Mutational analysis of a minibinder against TsaE

The target is the tRNA threonylcarbamoyladenosine biosynthesis protein TsaE from Actinomycetota.

Target sequence: MIVVEAPTPGDTRRIGRALAGLVQPGDIILLSGSLGAGKTVLAAGIGEGIGVAEPLTSPSFVLARHYRDGFMPLLHADVYRIGSAGEFEDLDLIEAARDGVLLIEWGDVVAGRLPDTCLSVEIEGGGDGTRTIRLRPSEPWSGRPLEPAMREAARGARG

Starting binder sequence: NRKEELEEELEELARLRYELMEEAMRGEKDGSMTEEELDAKYLRIDEVDKEMYRVFFELEEEQ

All structures of the complex, and all effects on binding drawn from them, are computed rather than measured.

(1) With the starting binder as the baseline, the first variant changes Glu35 to Gln and Asp49 to Arg, both in its second helix. Glu35 forms a salt bridge with target Arg14, and Asp49 hydrogen bonds to target Thr40. The variant is predicted to bind less readily. It has no reliable placement on the target, so its contacts are unknown. Losing the charge pair or crowding Thr40 could be responsible.

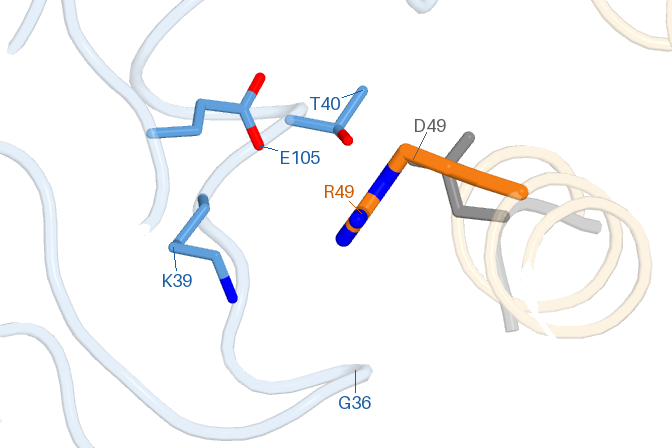
Asp49 to Arg, laid onto the baseline pose near target Gly36, Lys39, Thr40 and Glu105, with the old side chain gray, the new one orange and target residues blue. Dashes in these pictures mark polar contacts in a single prediction; only those that persist from model to model count as bonds in the text.

(2) Binder Asp39, in the second helix, rests on target Pro9 and hydrogen bonds to the backbone of Gly10. Changing Asp39 to Glu, together with Asp49 to Ser at the contact with target Thr40, is predicted to be detrimental to binding. The complex is too uncertain to interpret. One side chain grows and the other shrinks, so either might miss its hydrogen-bond partner.

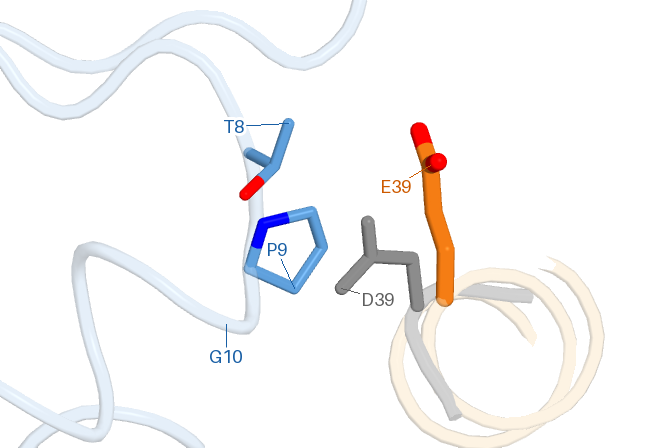
Asp39 to Glu, laid onto the baseline pose beside target Thr8, Pro9 and Gly10.

(3) This variant combines Tyr42 to Asp and Lys50 to Ile in the second helix. Tyr42 lies against target Pro9, Arg13 and Val41, and Lys50 against target Leu35 and Gly36. The interaction is expected to be disfavoured, and no dependable pose emerges. Replacing a broad aromatic ring with a small charged group plausibly costs packing, although the two mutations are not separated here.

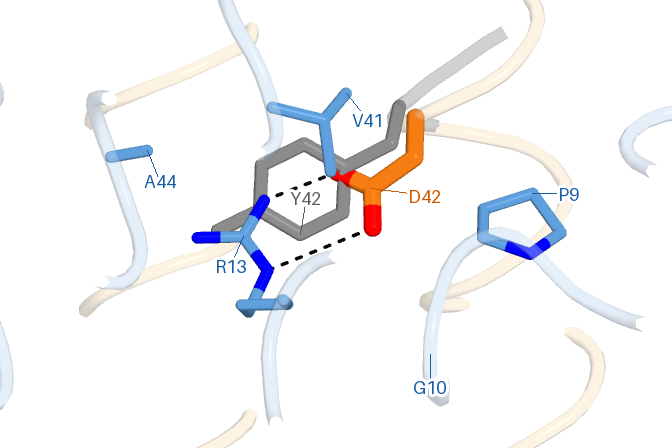
Tyr42 to Asp, with target Pro9, Gly10, Arg13, Val41 and Ala44.

(4) Met25, in the binder's first helix, sits on the target loop at Glu54 and Pro55. With Met25 to Ile as the only mutation, predicted binding is likely worse than that of the baseline. The variant's position on the target is unresolved. Isoleucine is also hydrophobic but is shorter and branches near the backbone, which suggests that methionine's reach and flexibility matter here.

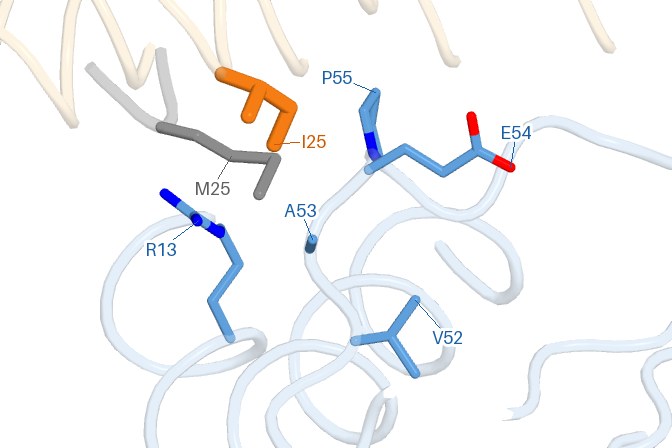
Met25 to Ile, with target Arg13 and the loop from Val52 to Pro55.

(5) The next variant changes Met21 to Ile and Met25 to Tyr, one helical turn apart. Met21 contacts target Pro55 and Leu56, and Met25 contacts target Glu54 and Pro55. Relative to the baseline, the modelled interaction is weaker, with no trustworthy binding geometry. A branched side chain and a rigid ring may follow the loop less well than the methionines do.

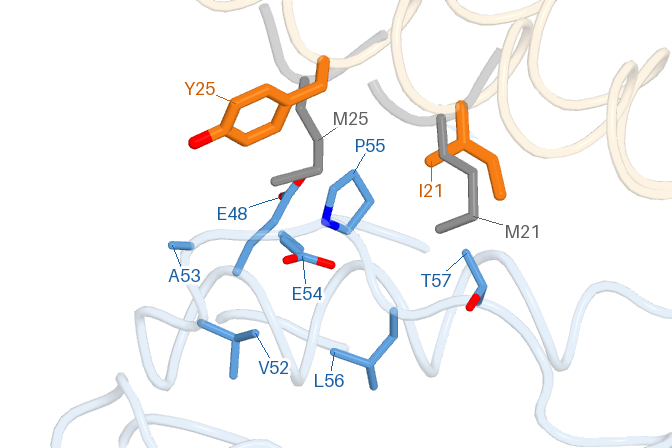
Met21 to Ile and Met25 to Tyr, with target Glu48 and the loop from Val52 to Thr57.

(6) Met25 to Trp alters the contact with target Glu54 and Pro55, while Asp39 to Val alters the contact with target Pro9 and Gly10. Placed in the baseline, the pair shifts predicted binding unfavourably. The model cannot settle on a pose. Tryptophan may be too bulky for the loop, and valine's side chain cannot hydrogen bond to the target backbone.

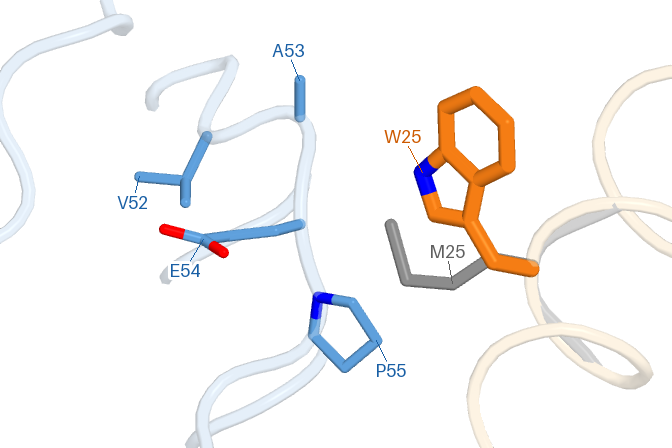
Met25 to Trp, laid onto the baseline pose beside target Val52 to Pro55.

(7) Binder Glu28, in the first helix, forms salt bridges with target Arg13 and Arg17 but also lies near the like charge of target Glu48. The variant carrying Glu28 to Asp and, at the contact with target Pro9 and Gly10, Asp39 to Glu is predicted to bind less readily. Its placement is again uncertain. Both mutations preserve charge, so side-chain length is the likely issue at one or both sites.

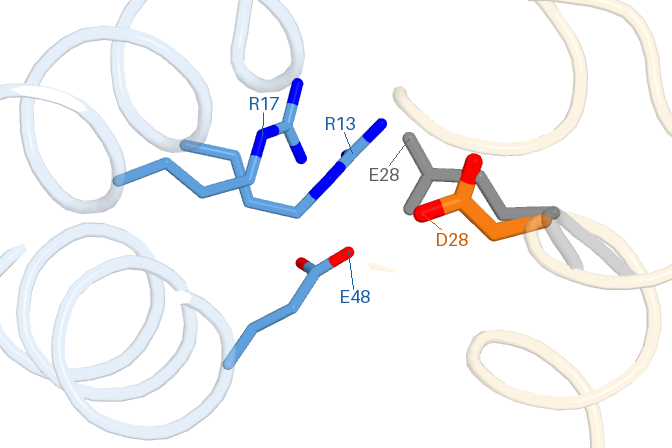
Glu28 to Asp, laid onto the baseline pose near target Arg13, Arg17 and Glu48.

(8) The binder's own Arg17, in the first helix, lies across target Thr40, Thr57 and Ser58. The single mutation Arg17 to Gln is predicted to be highly beneficial, and this variant becomes the baseline. Gln17 keeps the Thr57 contact and hydrogen bonds to the backbone of Ser58. Binder Met21 now reaches target Ala44 and binder Glu22 reaches target Pro55, although Asp49 loses its hydrogen bond to target Thr40. A shorter, neutral amide probably fits this uncharged stretch better and lets the helix settle against it.

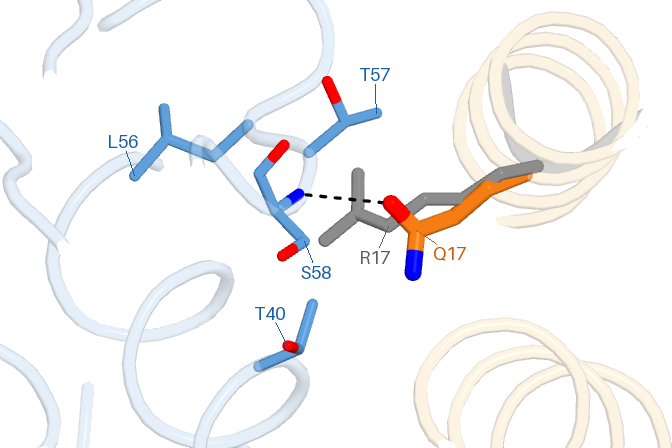
Arg17 to Gln, with target Thr40, Leu56, Thr57 and Ser58.

(9) Tyr18 to Phe removes a hydroxyl from a first-helix ring that rests on target Pro55 and Thr57. It is paired with Glu60 to Asp, near the binder's C-terminus, where the glutamate only grazes target Arg81. The interaction is expected to be essentially unaffected, and the baseline stands. Phe18 makes the same contacts, while Asp60 has no persistent partner. The hydroxyl and the marginal Arg81 contact both appear dispensable.

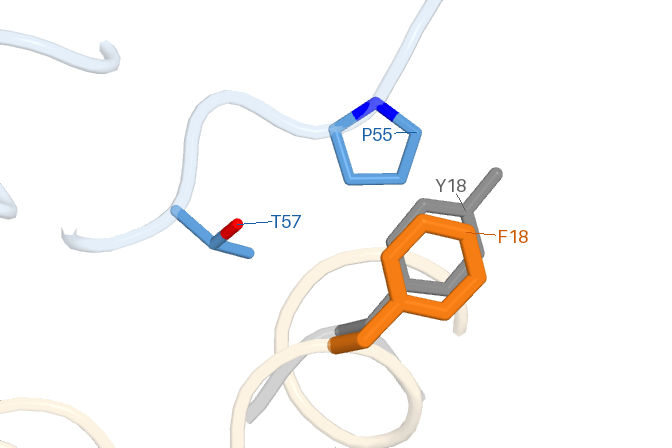
Tyr18 to Phe, with target Pro55 and Thr57.

(10) This variant changes Asp39 to Asn and Lys50 to Ile. Asp39 contacts target Pro9 and the Gly10 backbone, and Lys50 now touches only target Leu35. Predicted binding is better than that of the baseline, and both mutations are carried forward. Asn39 preserves the aspartate's contacts, and Ile50 covers Gly36 as well as Leu35. Binder Tyr42 gains target Gly10, and Asp49 recovers its hydrogen bond to target Thr40. Asparagine keeps aspartate's length and isoleucine suits a nonpolar patch, so either may contribute. The result also points to Tyr42 to Asp as the likelier liability in variant 3.

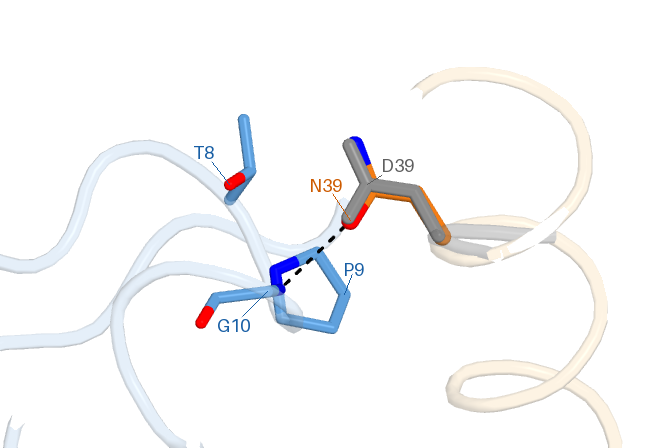
Asp39 to Asn, with target Thr8, Pro9 and Gly10.

(11) Glu22 to Ala and Glu28 to Leu remove two acids from the first helix. Glu22 lies against target Pro55, while Glu28 pairs with target Arg13 and Arg17 close to Glu48. The modelled interaction is stronger, and the variant becomes the baseline. Leu28 packs against Arg13, Ala22 only brushes Pro55, and binder Tyr18 loses target Thr57. Relief of repulsion from Glu48 and nonpolar contact with the arginine may outweigh the lost salt bridges, though Ala22 could share the credit.

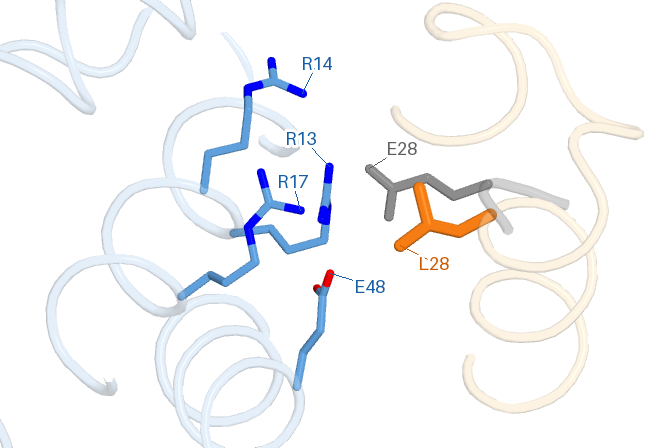
Glu28 to Leu, with target Arg13, Arg14, Arg17 and Glu48.

(12) Met25 to Ile is now combined with Asp46 to Asn. Met25 spans target Ala53, Glu54 and Pro55, and Asp46, in the second helix, touches target Gly36 and forms a salt bridge with Arg131. Predicted binding shifts sharply for the worse. Ile25 reaches only Pro55, and Asn46 keeps Gly36 but loses the salt bridge. Added contacts of binder Tyr18 with target Thr57 and binder Asn39 with target Thr8 do not compensate. Reduced loop coverage agrees with variant 4, and the lost charge pair may add to the cost.

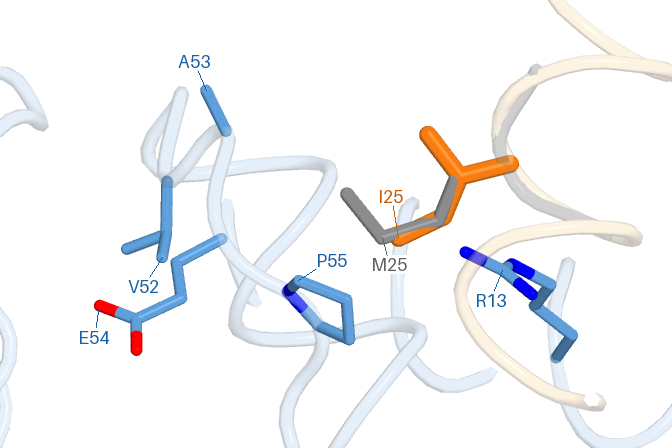
Met25 to Ile, shown against target Arg13 and Val52 to Pro55.

(13) In the second helix, Leu43 contacts target Pro9 and Phe56 contacts target Arg81. With Leu43 to Asp and Phe56 to Leu, the binder is predicted to bind about as before, so neither is retained. Asp43 only skims Pro9 and Arg131, while Leu56 meets Ser60 and Arg81. Target Phe61 gains contact with binder Glu11 and loses it with binder Met52. These exchanges may balance, and an aromatic ring seems unnecessary at position 56.

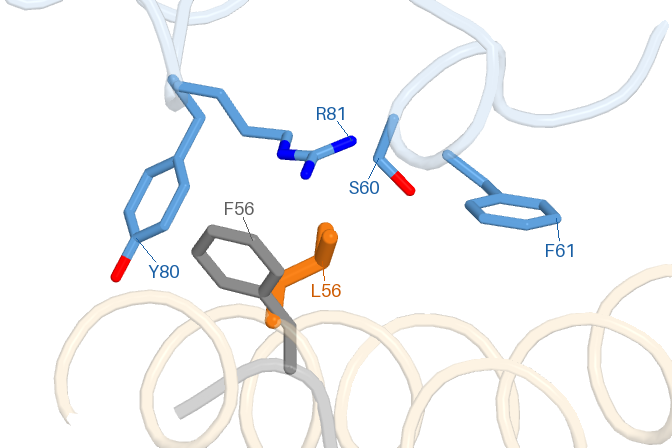
Phe56 to Leu, with target Ser60, Phe61, Tyr80 and Arg81.

(14) The next pair is Leu28 to Ile and Glu35 to Gly. Leu28 rests on target Arg13, and Glu35 forms the salt bridge with target Arg14. Together they are predicted to be severely detrimental. Ile28 still touches Arg13, but Gly35 makes no lasting contact and binder Tyr42 loses a hydrogen bond to Arg13. The missing salt bridge is the likelier cause, and glycine may also loosen the helix.

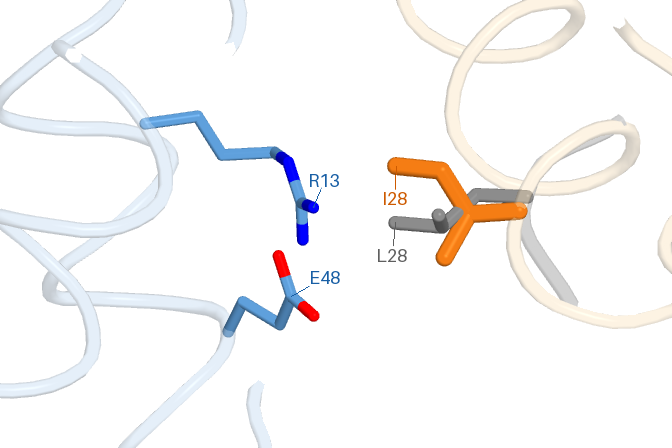
Leu28 to Ile, with target Arg13 and Glu48.

(15) Tyr18 to Phe, at the contact with target Pro55, is paired here with Glu35 to Asp, at the salt bridge with target Arg14. The interaction is expected to be strongly disfavoured. Phe18 stays on Pro55, whereas Asp35 has no stable target partner. Because Phe18 is tolerated in variant 9, the loss probably arises at position 35, where aspartate has the charge but apparently lacks the reach.

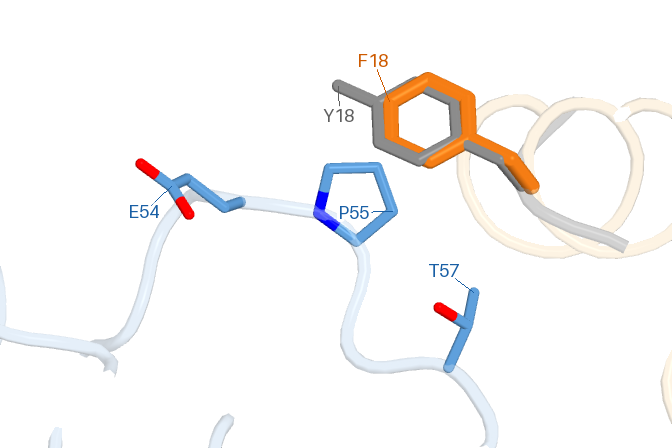
Tyr18 to Phe, with target Glu54, Pro55 and Thr57.

(16) This variant changes Ala14 to Ser in the first helix and Leu38 to Val in the second. Ala14 touches target Phe61, and Leu38 has no regular target contact. Predicted binding is roughly equal to that of the baseline, which is kept. Ser14 leaves Phe61 and grazes target Arg65, Val38 remains off the interface, and binder Tyr53 gains a hydrogen bond to target Ser60. The small gain and loss may offset each other.

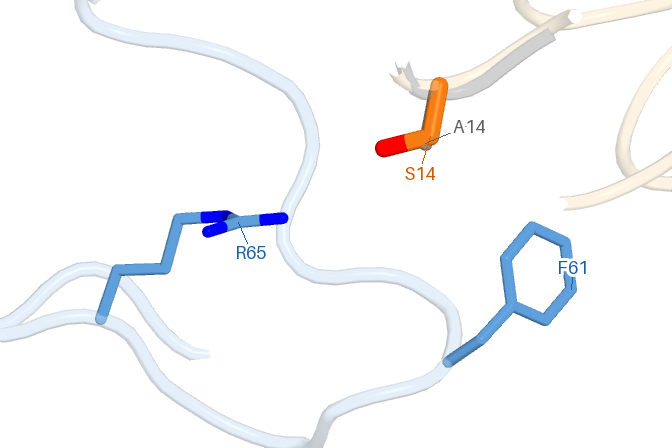
Ala14 to Ser, with target Phe61 and Arg65.

(17) Lys29 to Arg changes a first-helix residue with no sustained target contact, and Leu43 to Asp changes the one beside target Pro9. The modelled interaction is neither appreciably stronger nor weaker, and the baseline is unchanged. Arg29 just reaches target Ala53, and Asp43 lightly touches target Pro9 and Arg131. Both positions probably lie at the rim of the interface.

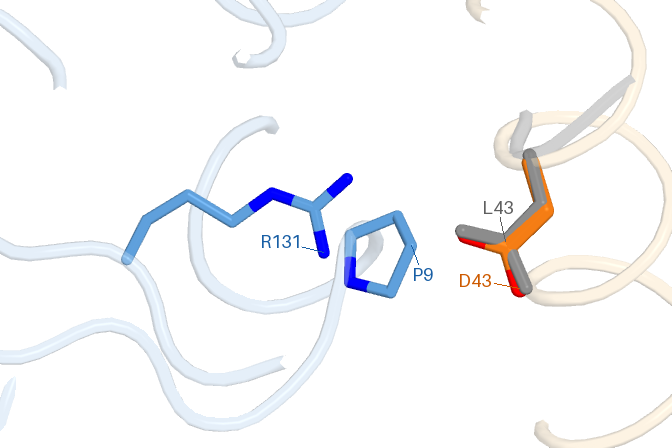
Leu43 to Asp, with target Pro9 and Arg131.

(18) Leu43 to Asp is tested alone, again replacing the side chain that leans on target Pro9. It leaves predicted binding about where it was and is not adopted. Asp43 makes only glancing contact with Pro9 and Arg131, with no salt bridge. The leucine therefore seems to contribute little, which suggests that the partner mutations in variants 13 and 17 are also near neutral.

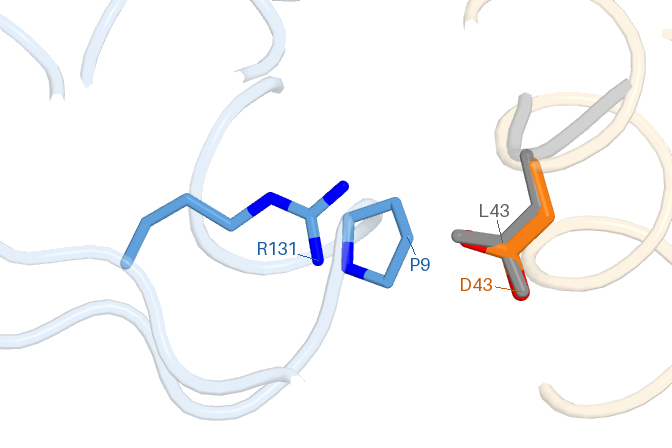
Leu43 to Asp as a single mutation, beside target Pro9 and Arg131.

(19) Met21 to Arg and Leu28 to Gln replace two hydrophobic residues of the first helix. Met21 sits among target Ala44, Pro55 and Thr57, and Leu28 against target Arg13. The variant is predicted to bind far less readily and has no credible pose. Forcing a charge into the largely nonpolar site of Met21 is a plausible cause, but Gln28 may also contribute.

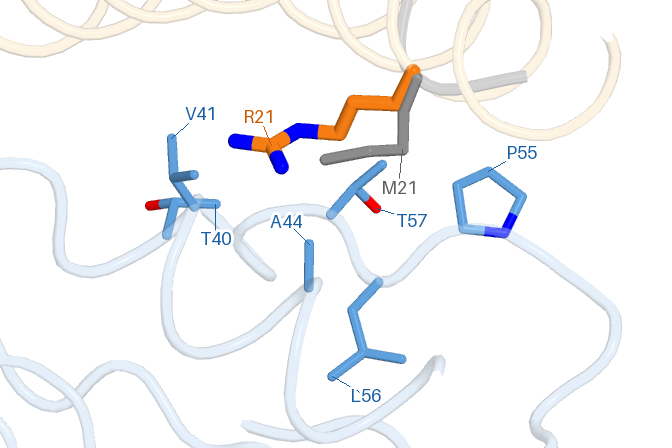
Met21 to Arg, with target Thr40, Val41, Ala44, Pro55, Leu56 and Thr57.

The best design overall is variant 11, which carries Arg17 to Gln, Glu22 to Ala, Glu28 to Leu, Asp39 to Asn and Lys50 to Ile. Its interface is modelled with confidence, and its predicted binding is far better than that of the starting binder.

Final binder sequence: NRKEELEEELEELARLQYELMAEAMRGLKDGSMTEEELNAKYLRIDEVDIEMYRVFFELEEEQ

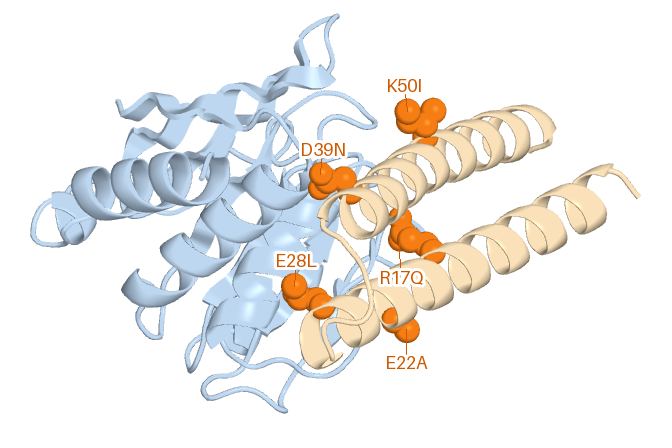
The final complex, with the target pale blue, the binder pale orange and side chains that differ from the start as orange spheres.

On the binder's first helix, the predictions favour a neutral amide at 17 to hydrogen bond to the target Ser58 backbone, and flexible methionines at 21 and 25 to cover the loop around target Pro55. Leucine at 28, against target Arg13, is favoured in combination with alanine at 22.

On the second helix, they favour a full-length glutamate at 35 for target Arg14, asparagine at 39 for the Gly10 backbone, tyrosine at 42 over Pro9 and Arg13, aspartates at 46 and 49 for Arg131 and Thr40, and isoleucine at 50 against Leu35 and Gly36. These preferences are inferred from paired mutations. Binder Tyr53 hydrogen bonds to target Asp78 and Trp106, but its importance is untested.

Binder positions 14, 18, 29, 38, 43, 56 and 60 appear to tolerate the substitutions tried. The predictions argue against arginine at 17 or 21, branched or aromatic side chains at 25, lengthening residue 39, and shortening or neutralising the acids that pair with target Arg14 and Arg131.